Researcher: The surface this nanobody covers is largely helical and rich in hydrophobic side chains. It belongs to an HNH endonuclease signature motif containing protein from Escherichia coli.

The target sequence is: MKKRIREAFEYQNGQLIWKYRPASHFKSPHAWKSTNSRMAGKPAGKVKADGYVTICLDGKNQYVHRLVWEYHFGDIPAGMEIDHINHNRADNRIENLRLVTRAENAKNLAQRSPTKRNGGQLERIKKALAGTNHR

The starting nanobody is: EVQLVESGGGLVQAGGSLRLFCAASGFTVSDNLMAWLRQAPGKRREWVALILPSGSTYYADSVKDRFTISRDNAKNTVSLQMNSLKPEDTAIYFCARLGSSYRILWGQGTQVTVSS

In silico complex, binder last:
Amino acid sequence: MKKRIREAFEYQNGQLIWKYRPASHFKSPHAWKSTNSRMAGKPAGKVKADGYVTICLDGKNQYVHRLVWEYHFGDIPAGMEIDHINHNRADNRIENLRLVTRAENAKNLAQRSPTKRNGGQLERIKKALAGTNHR
Amino acid sequence: EVQLVESGGGLVQAGGSLRLFCAASGFTVSDNLMAWLRQAPGKRREWVALILPSGSTYYADSVKDRFTISRDNAKNTVSLQMNSLKPEDTAIYFCARLGSSYRILWGQGTQVTVSS
Repeated sequence: MKKRIREAFEYQNGQLIWKYRPASHFKSPHAWKSTNSRMAGKPAGKVKADGYVTICLDGKNQYVHRLVWEYHFGDIPAGMEIDHINHNRADNRIENLRLVTRAENAKNLAQRSPTKRNGGQLERIKKALAGTNHR
Repeated sequence: EVQLVESGGGLVQAGGSLRLFCAASGFTVSDNLMAWLRQAPGKRREWVALILPSGSTYYADSVKDRFTISRDNAKNTVSLQMNSLKPEDTAIYFCARLGSSYRILWGQGTQVTVSS
């Protein structure tokens, strides 16, 4: 999944931008040329009524926040979801994303204001690296 | 087995440059979050630079624009290019892999000493 995502998209500040995709992504040279001519270099995705951004990749609708995570970190572990720290479902900057359990995600979605929880996954990583005692 | 081995440390004059290397075995560098950290005498270990599997890089403010983390997938190595070195950059530098459970695999470290 992540290799195909990086072959199809470039990440720019919360957006996925269609690359000129390799011929191996398509069933025919015509589809290859036509799709790339139409899409390469353009932002991918559309904001849905529920506020999430989705795109169609290989005939499957996919959430951009999940693709951004997979682009940067790889597979999403079973039983885990990707949460938006600031509750803006269209803000898919990696700094605004974190890995959570389904239970944590349901609790976070019900909150009216930001939690006291730390920032996104990058901030969690920086904190884990900072101040870690070598054991 | 899984191992990280740092090299390239040494004594360098302030304003100089040095390149550190980290050889990884037992896993693929490009599939993992890799980092450089440092620890000066009497201070806590601090992160310096990190590189995500995507290739995206991040730096501590104290080294931004002077240090560059990179990787060589063919040699399965991570490097830290350090330019415009200052005496306060003196530390033991560690290569690290951060696992999914925040488990950190550490190298043994390499000493960098910057003289004024």

Numbering runs sequentially along each chain. How does the binder sit?

Modeller: CDR2 meets the target's Y71 to F73, while residues from all three CDRs and the framework lie against the target helix running from Q121 to A130. All structures and outcomes here are computed predictions, with no experimental test behind them.

Researcher: The first candidate is Y102P in CDR3. The tyrosine hydrogen-bonds to the target's Q121 and rests against R124, I125 and A128.

Modeller: Predicted binding is sharply reduced, and no reliable pose emerges. Proline removes those side-chain contacts, but it also restricts the backbone, which may bend the loop unfavorably.

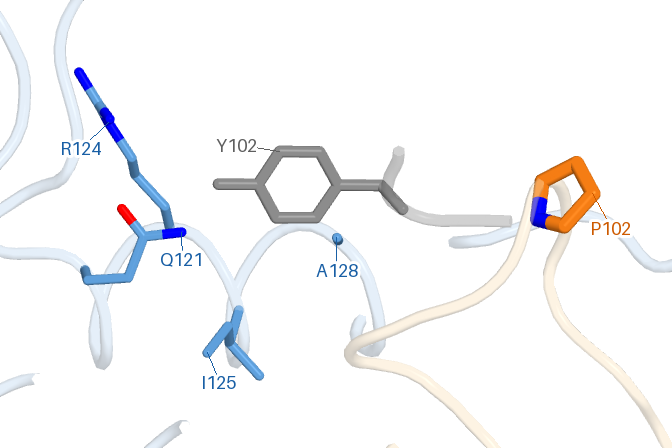
Y102P by target Q121, R124, I125 and A128, with the old side chain gray, the new one orange and target residues blue. These views use one predicted model apiece and draw its polar contacts as dashes; a bond that most other predictions lack is treated as absent in the text.

Researcher: What about L52A with S56K in CDR2? L52 touches the target's H72, F73 and L122, while S56 just grazes H72.

Modeller: The pair is predicted to destabilize the complex severely, leaving its arrangement uncertain. Alanine is probably too short to bridge those three residues, though the lysine could also be responsible.

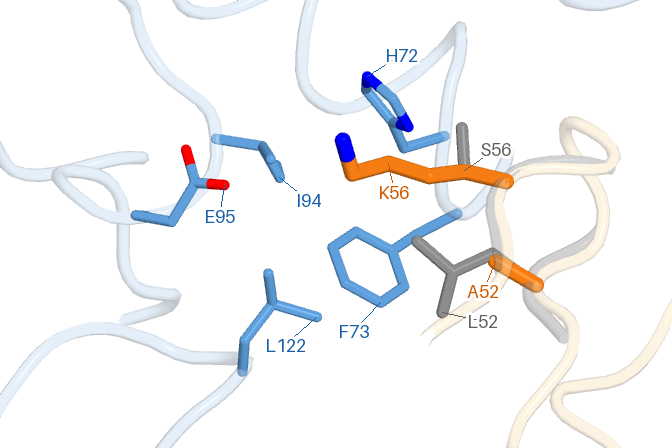
L52A and S56K near target H72, F73 and L122.

Researcher: And L33V in CDR1, where leucine contacts the target's I125?

Modeller: This is predicted to boost binding. V33 keeps I125 and adds the target's F73, so the shorter, branched side chain seems to fit better between them. It enters the working design.

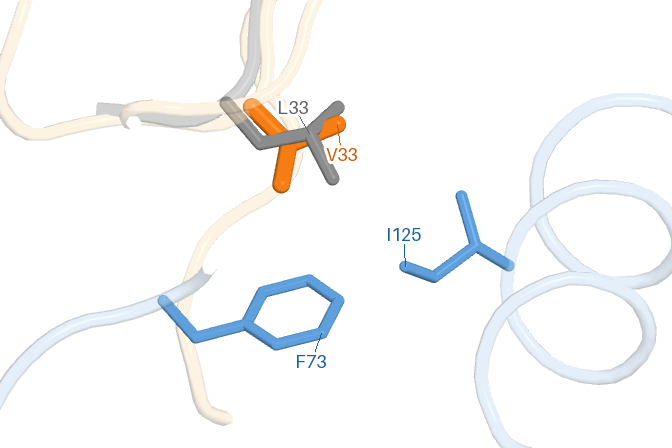
L33V with target F73 and I125.

Researcher: The next candidate combines L50T, P53L and L98K. L50 brushes the target's I125, K126 and L129, P53 sits against H72 and F73, and L98 meets I125.

Modeller: Expected affinity falls steeply, with no dependable binding geometry. Putting a charge and a hydroxyl beside hydrophobic residues may be costly, as may losing proline's rigidity, but the effects cannot be separated.

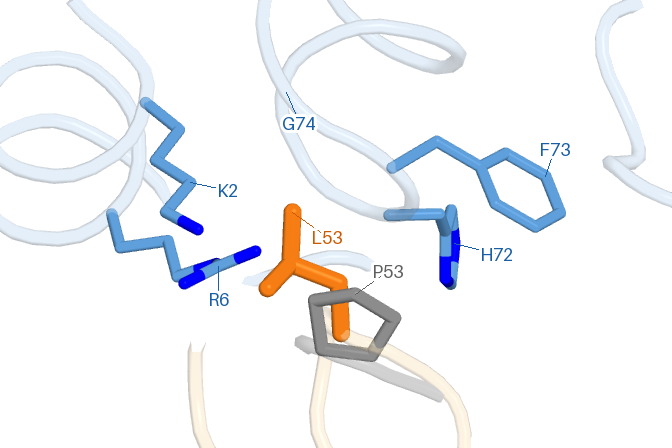
P53L near target R6, H72 and F73.

Researcher: Suppose L52Y comes with P53S. Both original residues contact the target's H72 and F73, and L52 also reaches L122.

Modeller: They are predicted to diminish binding greatly, and the placement is unreliable. Tyrosine may crowd the site, or serine may loosen CDR2.

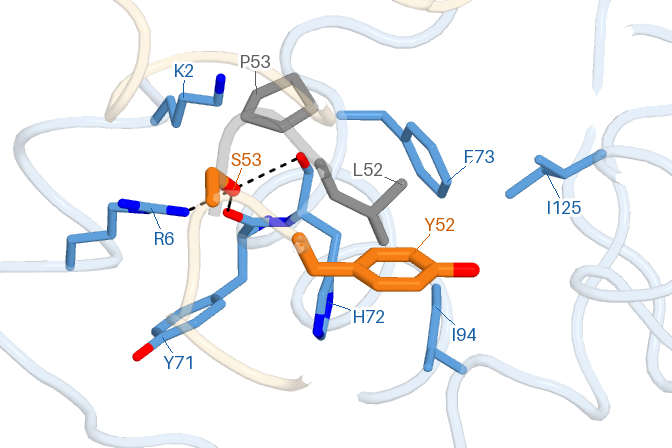
L52Y and P53S near target Y71, H72 and F73.

Researcher: How do L50V, S54Q and Y58R fare? L50 skims the target helix and Y58 leans on its L122. S54 touches the target's Y71 and H72, making two hydrogen bonds to H72, one between backbones.

Modeller: Predicted binding is heavily reduced, without a clear pose. Glutamine might disrupt the close fit at H72, and arginine replaces an aromatic contact with a flexible, charged chain. No single substitution can be blamed.

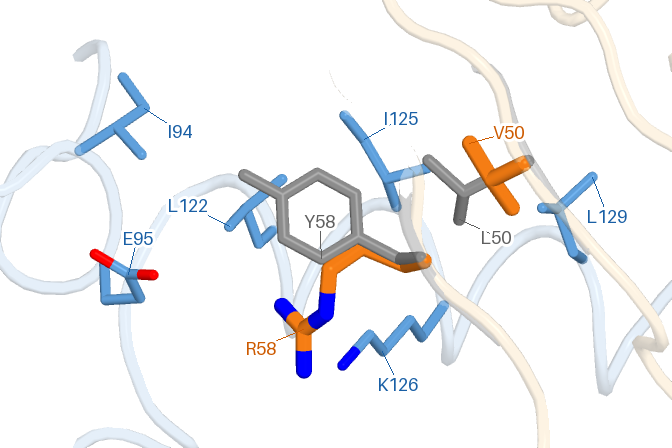
Y58R and L50V near target L122, I125, K126 and L129.

Researcher: What does S54I do alone, given serine's hydrogen bonds to the target's H72?

Modeller: It is expected to reduce affinity drastically, and the binder finds no convincing position. Isoleucine lacks the hydroxyl, and its bulk probably hinders the close approach of the two backbones.

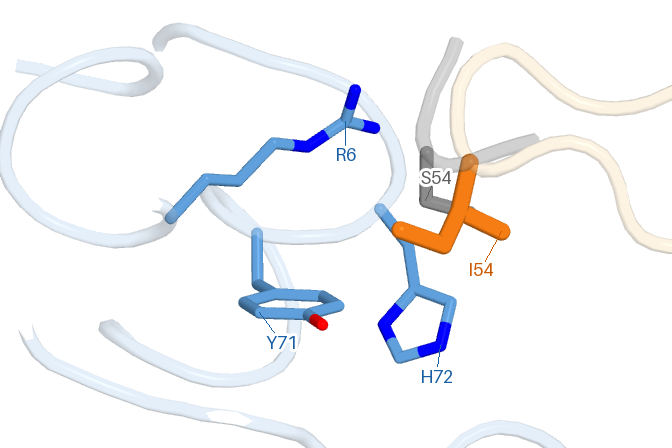
S54I beside target R6, Y71 and H72.

Researcher: In CDR3, consider L98I with I104P. L98 contacts the target's I125, and I104 contacts L129 and T132.

Modeller: Together they are predicted to stabilize the complex, and both join the working design. I98 touches the target's L129 as well as I125, while P104 trades T132 for A128 and keeps L129. Framework R45 also gains a hydrogen bond to the target's L129 backbone. A closer fit or a stiffer loop could explain the gain, but neither substitution is isolated.

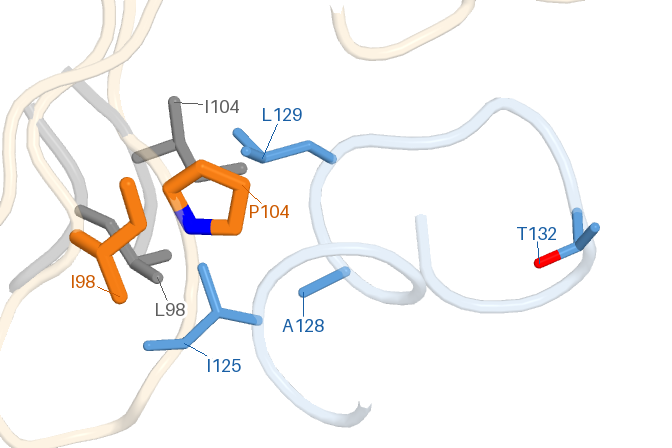
I104P and L98I with target I125, A128, L129 and T132.

Researcher: Back in CDR1, V33 lies against the target's F73 and I125. What about V33F?

Modeller: Predicted binding is far weaker, and no trustworthy pose remains. With valine favored over both leucine and phenylalanine, the space here appears to be small.

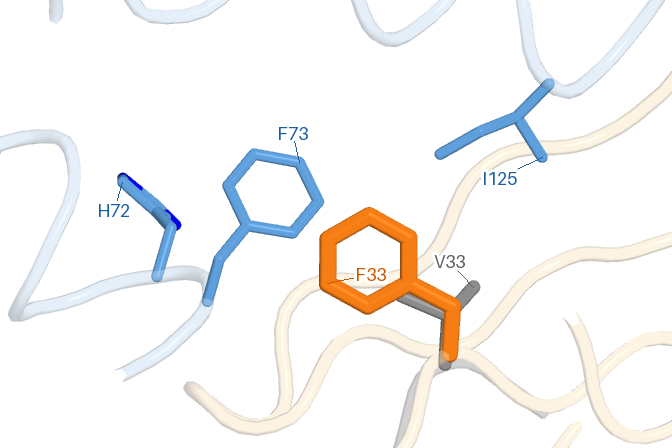
V33F near target H72, F73 and I125.

Researcher: Another candidate has L52M, I98V and Y102G. L52 spans the target's H72, F73 and L122, and I98 meets I125 and L129. In the working design, Y102 now touches the target's L99 and Q121.

Modeller: The trio is predicted to destabilize the complex markedly, with the docking unresolved. Methionine changes the shape at 52, valine shortens the reach at 98, and glycine drops a side chain. Which matters most is unclear.

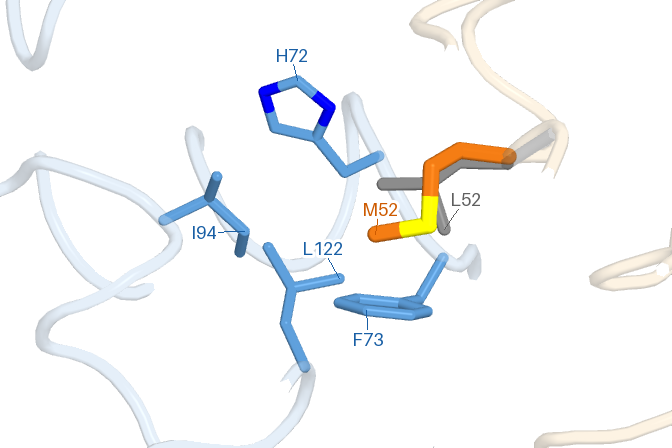
L52M near target H72, F73 and L122.

Researcher: And L52N with P53F? Both old residues touch the target's H72 and F73. L52 also meets L122, and P53 makes a backbone hydrogen bond to R6.

Modeller: A large loss of affinity is expected, again without a settled pose. Polar asparagine probably suits this hydrophobic patch poorly, and phenylalanine may distort the loop.

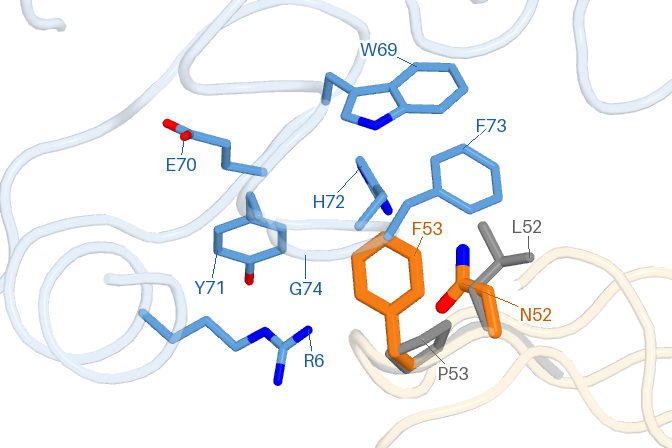
L52N and P53F near target R6, H72 and F73.

Researcher: Take L50F, S56A and Y102L together. L50 only grazes the target's L122, I125 and K126, S56 brushes H72, and Y102 contacts L99 and Q121.

Modeller: This combination is expected to enhance affinity, so the working design takes all three. F50 makes full contact with the target's L122, I125, K126 and L129, and L102 lies against R124 and I125. A56 remains marginal, and P104 loses most of its contact with A128. The ring at 50 plausibly fills spare room along the helix, although its contribution is not isolated.

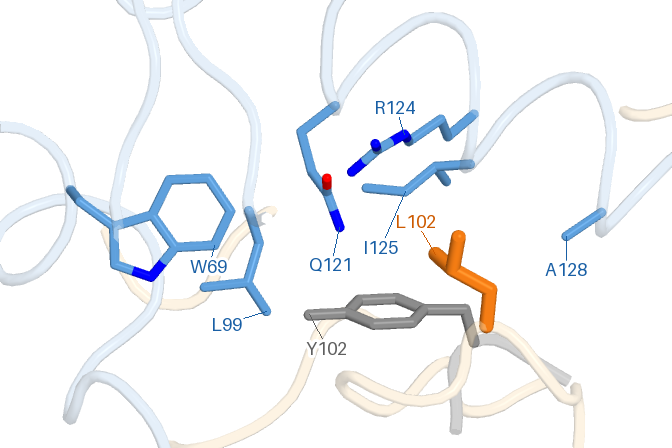
Y102L with target L99, Q121, R124 and I125.

Researcher: What follows from D31M, L52S and Y58F? D31 forms a salt bridge with the target's K2, L52 sits against H72, F73 and L122, and Y58 also touches L122.

Modeller: They are predicted to diminish binding substantially, and the model yields no firm placement. A charge pair, a hydrophobic side chain and the tyrosine hydroxyl vanish together, and any of them could matter.

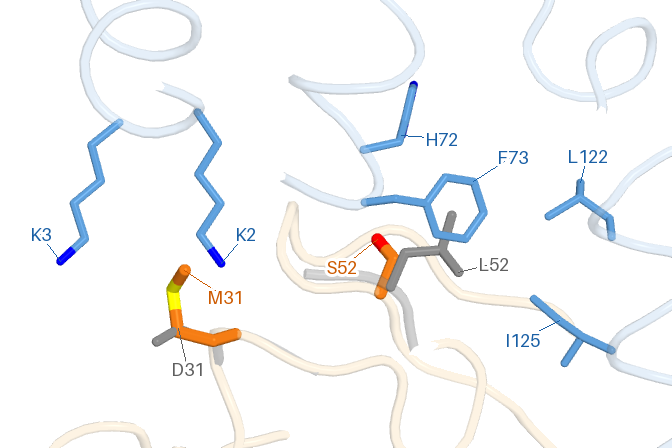
L52S and D31M near target K2, H72, F73 and L122.

Researcher: How about Y58M alone, replacing the ring against the target's L122?

Modeller: Predicted binding is greatly reduced. The pose shifts, M58 holds no consistent target contact, and R45 loses its hydrogen bond to the target backbone, which in the working design is at N133. The rigid tyrosine may help set the binder's orientation.

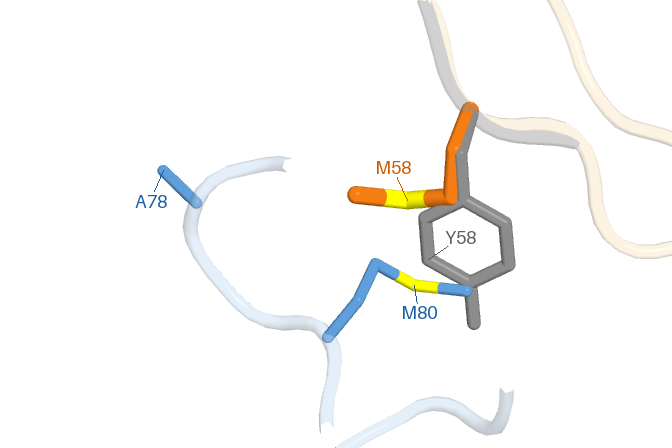
Y58M with target A78 and M80.

Researcher: And L102G, removing the side chain that meets the target's R124 and I125?

Modeller: Predicted binding is essentially unchanged, and the working design keeps leucine. G102 makes no lasting contact and R45 loses its bond to the target's N133, but P104 regains A128. The side chain at 102 seems dispensable here. That suggests proline's earlier penalty came from backbone strain, though the surrounding sequence differed.

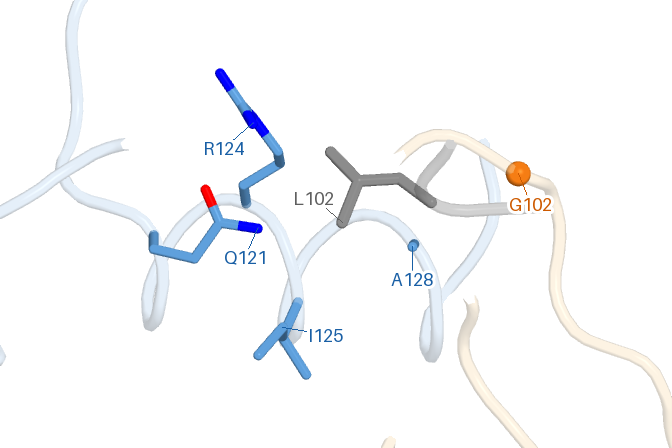
L102G with target Q121, R124, I125 and A128.

Researcher: Consider S100G, L102W and P104Y. S100 skims the target's P77 and L99, L102 contacts R124 and I125, and P104 just reaches A128.

Modeller: These are predicted to destabilize the complex strongly, leaving no credible pose. Two large rings may crowd the helix, while adding glycine and removing proline could slacken CDR3.

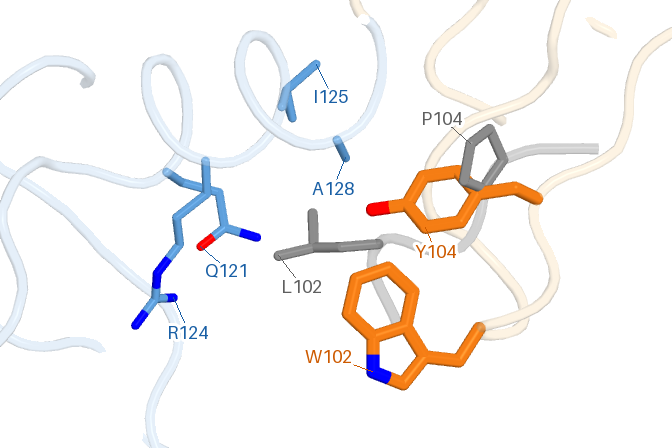
L102W and P104Y near target Q121, R124, I125 and A128.

Researcher: Which design comes out best overall?

Modeller: The one carrying L33V, L50F, S56A, L98I, Y102L and I104P. Its predicted binding is far better than the starting nanobody's, and its interface is modelled with confidence.

Its sequence is: EVQLVESGGGLVQAGGSLRLFCAASGFTVSDNVMAWLRQAPGKRREWVAFILPSGATYYADSVKDRFTISRDNAKNTVSLQMNSLKPEDTAIYFCARIGSSLRPLWGQGTQVTVSS

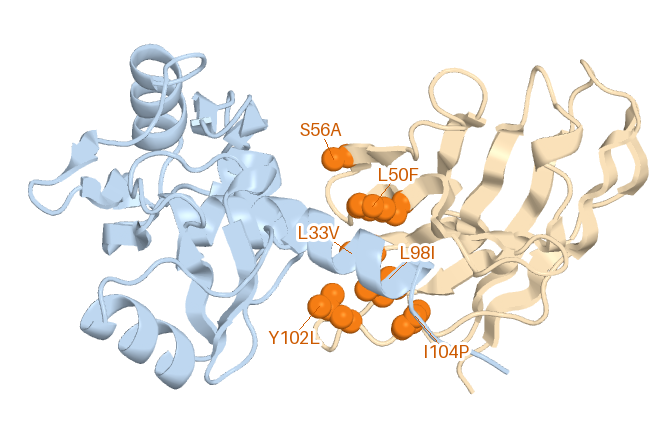
The final complex, with the target pale blue, the binder pale orange and side chains that differ from the start as orange spheres.

Researcher: So what does this target want from a binder?

Modeller: The predictions favor closely fitted hydrophobic side chains against the target's F73, L122, I125 and L129. On the binder, that means small, branched valine at 33, aromatic phenylalanine at 50 and isoleucine at 98, supported by A35 and W47. Proline at 104 accompanies one of the gains, while 102 accepts leucine or glycine.

Around the target's H72, they favor keeping the binder's L52, P53 and small, hydrogen-bonding S54, with Y58 against the target's L122. Every candidate altering these is predicted to bind much more weakly, although only 54 and 58 are changed alone. At the edges, the binder's D31 pairs with the target's K2, and its R45 bonds to the target's N133 backbone.

The predictions argue against a large ring at 33, a bulky side chain at 54, methionine at 58 and proline at 102. Less certainly, they also disfavor polar or charged residues facing the hydrophobic patch, and large rings together at 102 and 104.